Student: A phenylalanine on one of the target's helices sits among several nanobody side chains at this site. The target is a Gfo/Idh/MocA-like oxidoreductase C-terminal domain-containing protein from Bacilli.

Target sequence: MGHAILGYNKAGEVIANAHFSMGNYNAGILYSLLDSQKFNAGVSGSGDSSVFTIQQIEKALAAYKVFINNEEPLIEGDYLNPDQTQILKFIKNCLATAQKEGSVKVLFA

Starting nanobody: QLQLVESGGGLVQAGGSMRLSCAASRNVDDYILGWHRQAPGKQRELVAKILNVAPMYADSVKGRFTISRDNTKNTVYLQMNSLKVEDTAVYYCAATAIVSYRTYWGQGTQVTVSS

How does the binder meet that residue?

Tutor: Target Phe67 touches binder Ile32 in CDR1 and Lys49, Leu51 and Met56 in CDR2. CDR2 also hydrogen-bonds to target Ser32 and Asp35, while CDR3 lies along the Phe67 helix. Every structure here, and every gain, loss or tie, is calculated rather than measured. We compare each variant with the reference, the best design so far.

Student: Binder Ile32 rests against target Val66 and Phe67, while binder Ala54 touches target Ile29 and bonds through its backbone to Ser32. What does I32F+A54N do?

Tutor: It gives a large predicted loss, with no reliable binding arrangement. Both side chains grow, so crowding is plausible, but neither edit can be blamed alone.

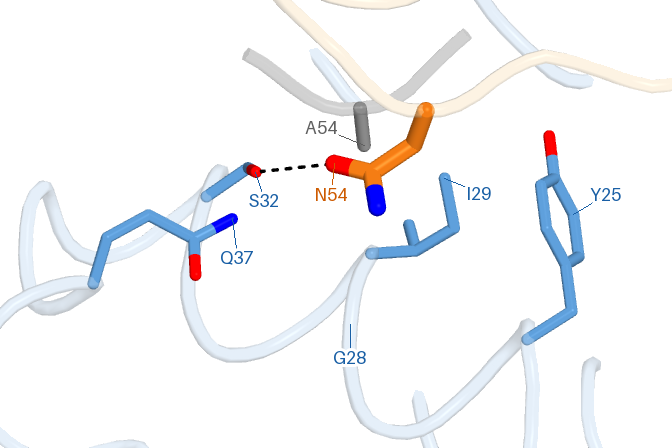
A54N near target Ile29 and Ser32, with the old side chain gray, the new one orange and target residues blue. Throughout, dashed lines are the polar contacts of just the one model drawn; the text counts only contacts that most of the models share.

Student: Binder Asn52 hydrogen-bonds to target Asp35 and the backbone of Ser32. What about N52D?

Tutor: It underperforms in silico. Aspartate still touches and bonds to target Ser32, but the Asp35 bond disappears, probably because a hydrogen-donating amide becomes a negative charge beside another.

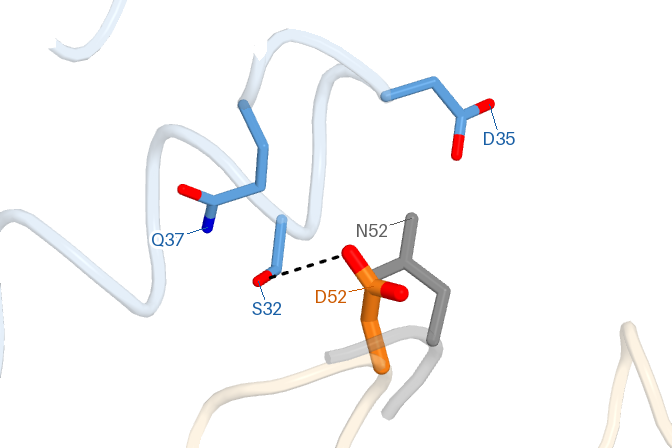
N52D with target Ser32, Asp35 and Gln37.

Student: And N52H, replacing that same link to target Ser32 and Asp35?

Tutor: It comes out behind in the prediction, and its placement is uncertain. Histidine can donate hydrogen bonds, but its ring may not match the amide's geometry.

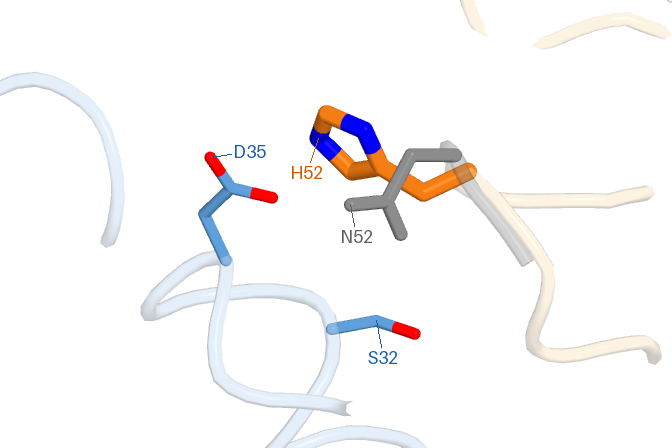
N52H beside target Ser32 and Asp35.

Student: In CDR1, Asp30 forms a salt bridge with target Lys59. How does D30N fare?

Tutor: The prediction is about level, so the reference stays. Asparagine hydrogen-bonds to the same lysine, suggesting that a neutral polar partner suffices.

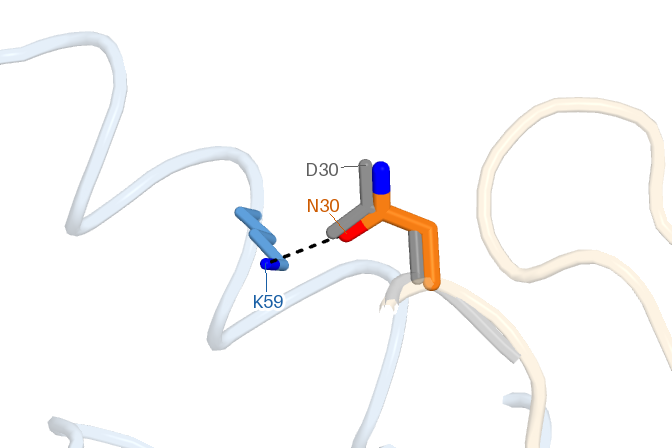
D30N with target Lys59.

Student: Binder Lys49 lies against target Phe67 and hydrogen-bonds to its backbone. What happens with K49L?

Tutor: It roughly ties in silico and is not kept. Leucine touches target Val66 and Phe67, and the binder shifts. Its Leu46 reaches target Phe67 and its Leu51 reaches target Lys59 and Ala63, but its Asp30 salt bridge and Ile32 packing are lost. These changes may cancel out.

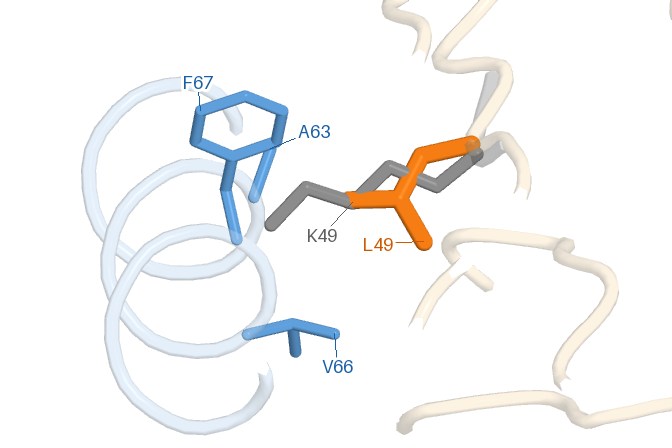
K49L near target Ala63, Val66 and Phe67, with the old binder overlaid on the new pose.

Student: I32V+L51V trims binder Ile32, against target Val66 and Phe67, and binder Leu51, against target Ser32, Leu33 and Phe67. What follows?

Tutor: A predicted gain, making this the reference. Val32 retains the isoleucine's partners, and Val51 keeps target Leu33 and Phe67. Elsewhere, binder Arg44 gains a salt bridge to target Glu71, and binder Pro55 loses its backbone bond to target Tyr25. Smaller hydrophobic side chains may seat better around Phe67, though this pair does not separate their contributions.

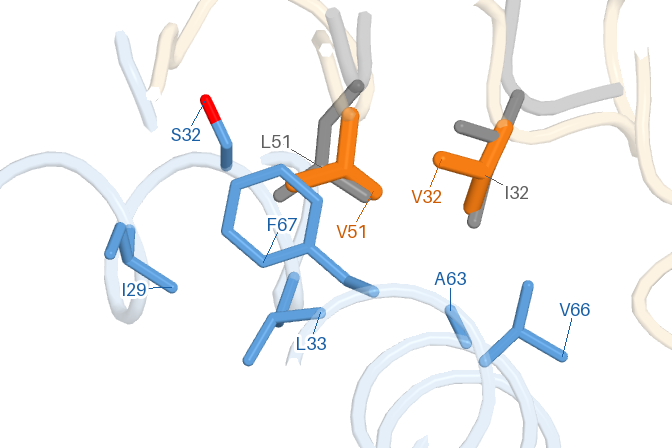
I32V+L51V with target Ser32, Leu33, Val66 and Phe67.

Student: Binder Lys49 now bonds to the backbones of target Phe67 and Asn69. What does K49Y give?

Tutor: It falls far behind in the prediction, with no dependable pose. A rigid ring may not fit where the flexible lysine runs.

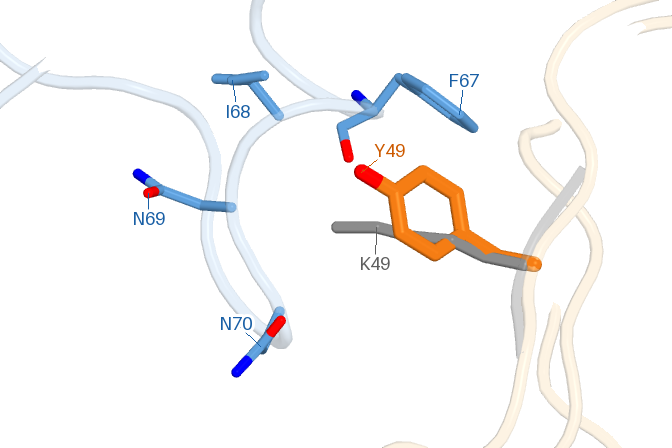
K49Y overlaid on the earlier pose, near target Phe67, Asn69 and Asn70.

Student: Binder Ile50 only grazes target Phe67, while binder Asn52 links target Ser32 and Asp35. How about I50T+N52D?

Tutor: The predicted loss is large, and no convincing complex emerges. N52D is already unfavorable alone in the starting design. Threonine might also disturb the support for CDR2, but its share is unknown.

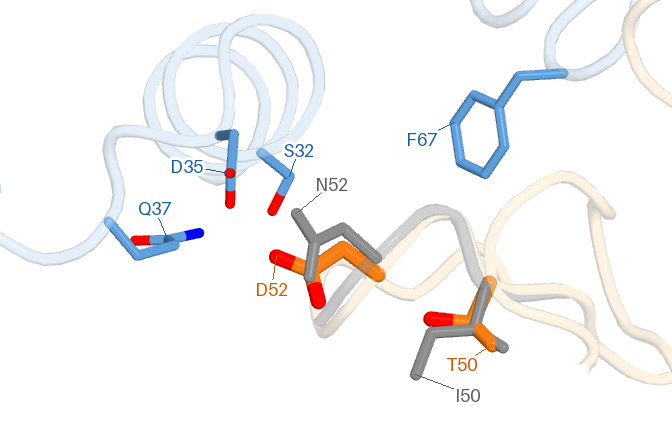
I50T+N52D with target Ser32, Asp35 and Phe67.

Student: V32A+K49P changes the valine on target Val66 and Phe67, and the lysine bonded to the nearby target backbone. What is the result?

Tutor: It underperforms heavily in silico, leaving the contacts unresolved. Alanine offers less packing surface, while proline removes the amine and may distort the binder's backbone. Either could be responsible.

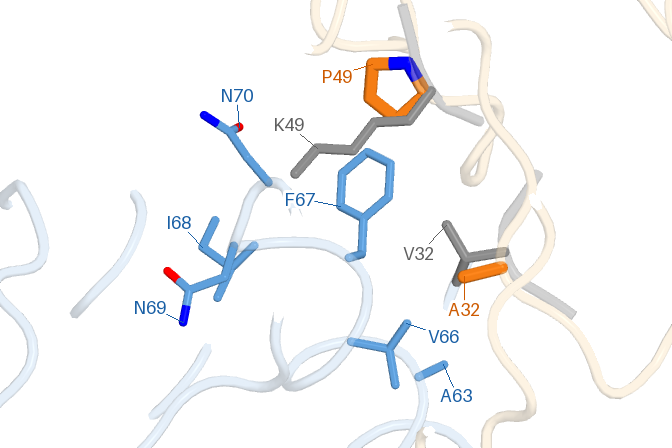
V32A+K49P overlaid on the earlier pose, near target Val66, Phe67 and Asn69.

Student: Binder Val51 touches target Leu33 and Phe67. What does V51T do?

Tutor: It brings a large predicted loss and cannot be placed reliably. Threonine has nearly valine's shape, so the likely cost is putting a hydroxyl against a hydrophobic patch.

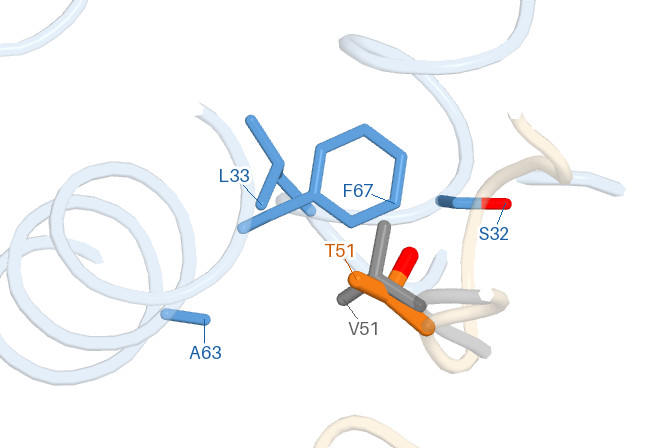
V51T overlaid on the earlier pose, beside target Leu33 and Phe67.

Student: In CDR3, Ile98 contacts target Lys59, Ala62 and Ala63, and Tyr101 contacts target Val66 and Pro73. What about I98R+Y101W?

Tutor: That comes out far behind in the prediction, without a trustworthy structure. Arginine might repel target Lys59, or tryptophan might be too bulky; the pair cannot tell us which.

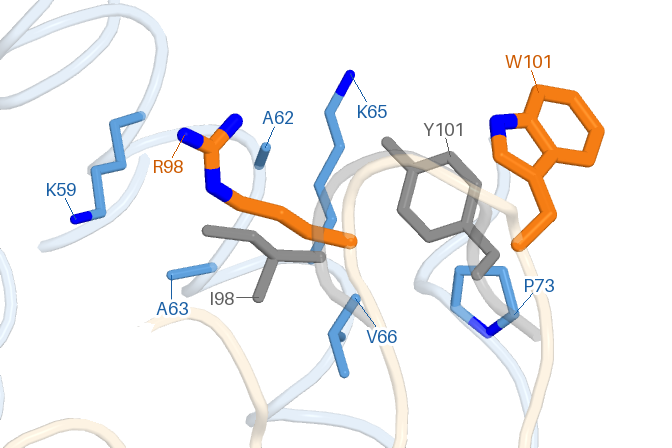
I98R+Y101W overlaid on the earlier pose, with target Lys59, Ala62, Val66 and Pro73.

Student: And I98Y, at that same contact with target Lys59, Ala62 and Ala63?

Tutor: It outperforms the reference in silico and replaces it. Tyrosine keeps those partners, and its ring may cover the small alanines and the lysine's carbon chain better. The gain comes despite binder Arg44, Leu46 and Lys49 losing contacts with target Glu71, Asn70 and Asn69, respectively.

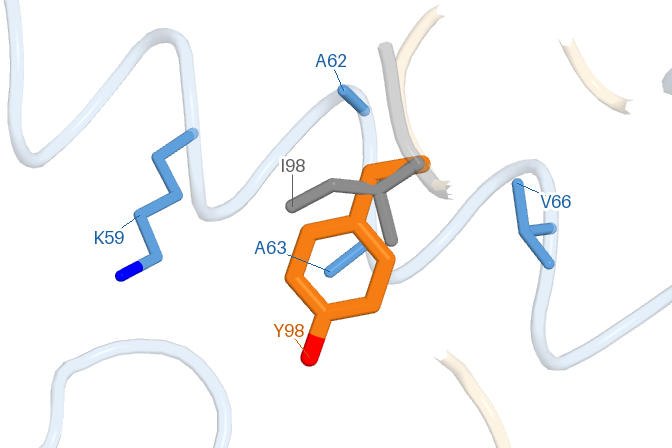
I98Y with target Lys59, Ala62 and Ala63.

Student: Ala97 in CDR3 just brushes target Val66. How does A97E compare?

Tutor: There is essentially no predicted change, and alanine stays. Glutamate also makes only glancing contact, which may explain why its charge is tolerated.

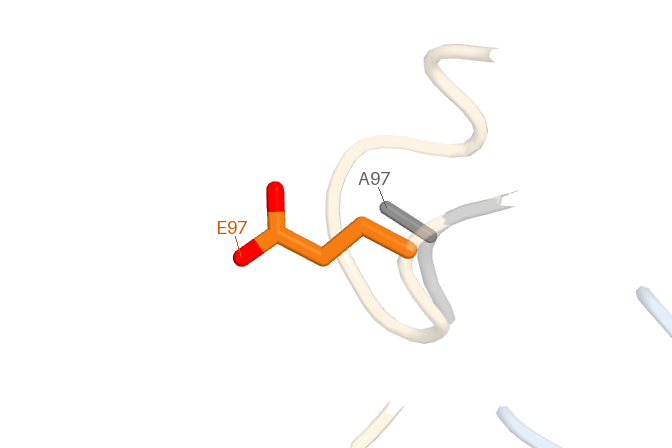
A97E, with no target residue near enough to draw.

Student: Binder Val32 still sits against target Val66 and Phe67. What if V32I restores the starting residue?

Tutor: That is a predicted loss. Isoleucine touches the same residues, and binder Val51 even gains a backbone bond to target Ser32, so the contacts do not explain it. The variant does isolate a preference for valine in this reference, perhaps a matter of fit.

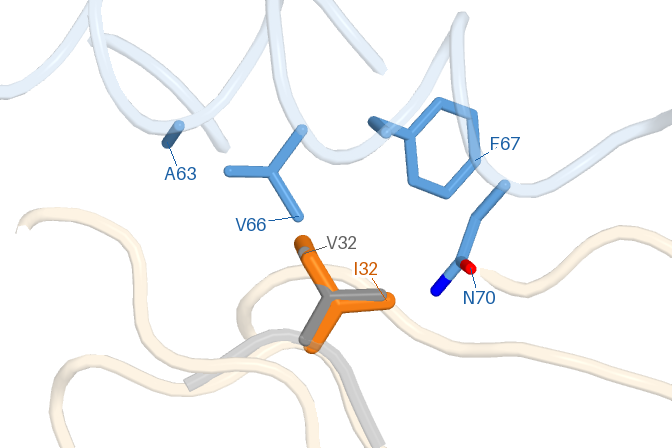
V32I near target Ala63, Val66 and Phe67.

Student: Binder Val51 now rests on target Phe67. What comes of V51K?

Tutor: It underperforms by a wide margin in silico, with no settled pose. Burying a charge is probably costly, consistent with the result for polar threonine here.

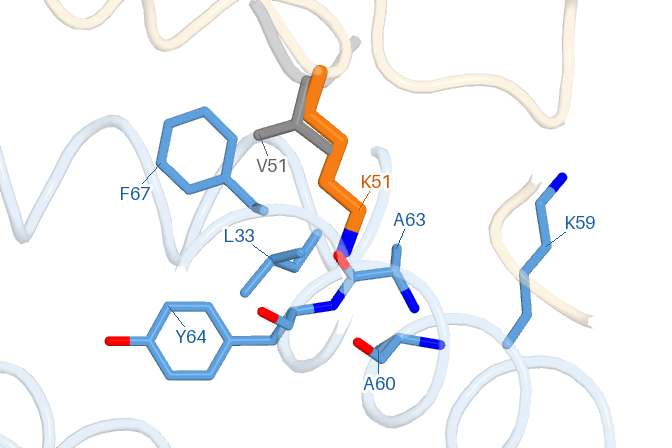
V51K overlaid on the earlier pose, near target Leu33, Ala63 and Phe67.

Student: Binder Lys49 retains its packing and hydrogen bond with target Phe67. And K49W?

Tutor: A large predicted loss results, and the new contacts cannot be trusted. Since leucine is tolerated in the starting design while tyrosine and tryptophan fare badly later, aromatic bulk seems a likelier cause than lost charge.

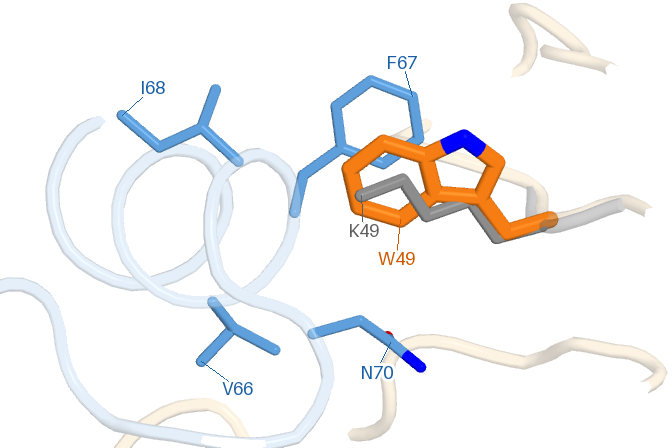
K49W overlaid on the earlier pose, beside target Val66, Phe67 and Asn70.

Student: Val99 in CDR3 has no consistent contact with the target. What does V99F do?

Tutor: It comes out ahead in the prediction and becomes the reference. Phenylalanine reaches target Glu58, Lys59 and Ala62, probably extending the packed surface beside binder Tyr98 to where valine is too short to reach.

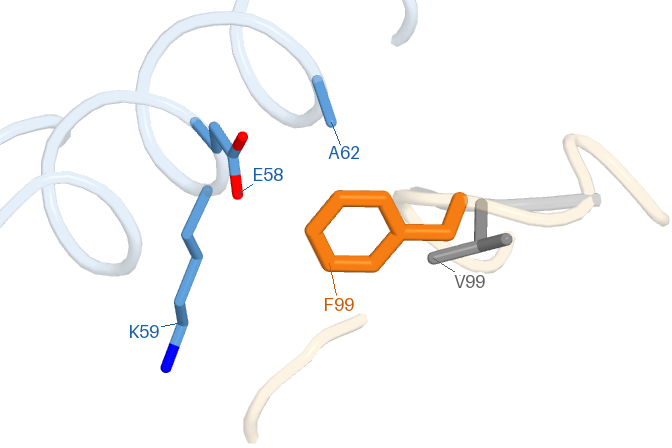
V99F with target Glu58, Lys59 and Ala62.

Student: Which design is best overall?

Tutor: The one carrying I32V+L51V+I98Y+V99F, which is far ahead of the start in the prediction and has a confidently modelled interface.

Its sequence: QLQLVESGGGLVQAGGSMRLSCAASRNVDDYVLGWHRQAPGKQRELVAKIVNVAPMYADSVKGRFTISRDNTKNTVYLQMNSLKVEDTAVYYCAATAYFSYRTYWGQGTQVTVSS

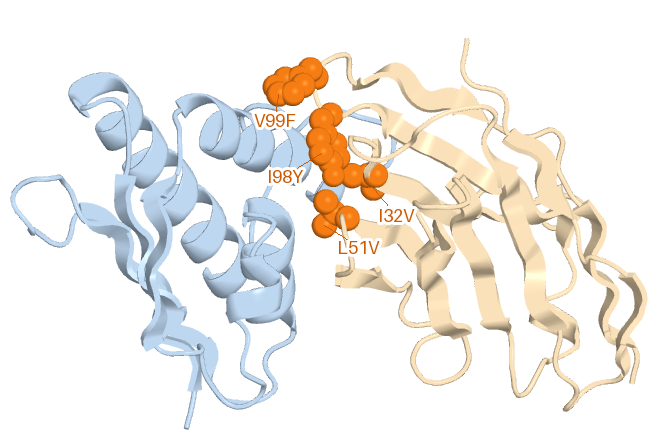
The final complex, with the target pale blue, the binder pale orange and side chains that differ from the start as orange spheres.

Student: So what does this target want from a binder?

Tutor: The predictions favor compact hydrophobic side chains around target Val66 and Phe67, with valine at binder positions 32 and 51. They favor binder Asn52 for linking target Ser32 and Asp35, alongside backbone bonds from binder Val53 and Ala54. Along the target helix from Glu58 to Ala63, they prefer aromatic rings at binder positions 98 and 99, while binder Tyr101 covers target Val66 and Pro73.

Lysine suits binder position 49, although leucine does about as well, and positions 30 and 97 each tolerate the charge change tried. In the binder, the predictions argue against aromatic bulk at 49, polar or charged side chains at 51, and aspartate or histidine at 52.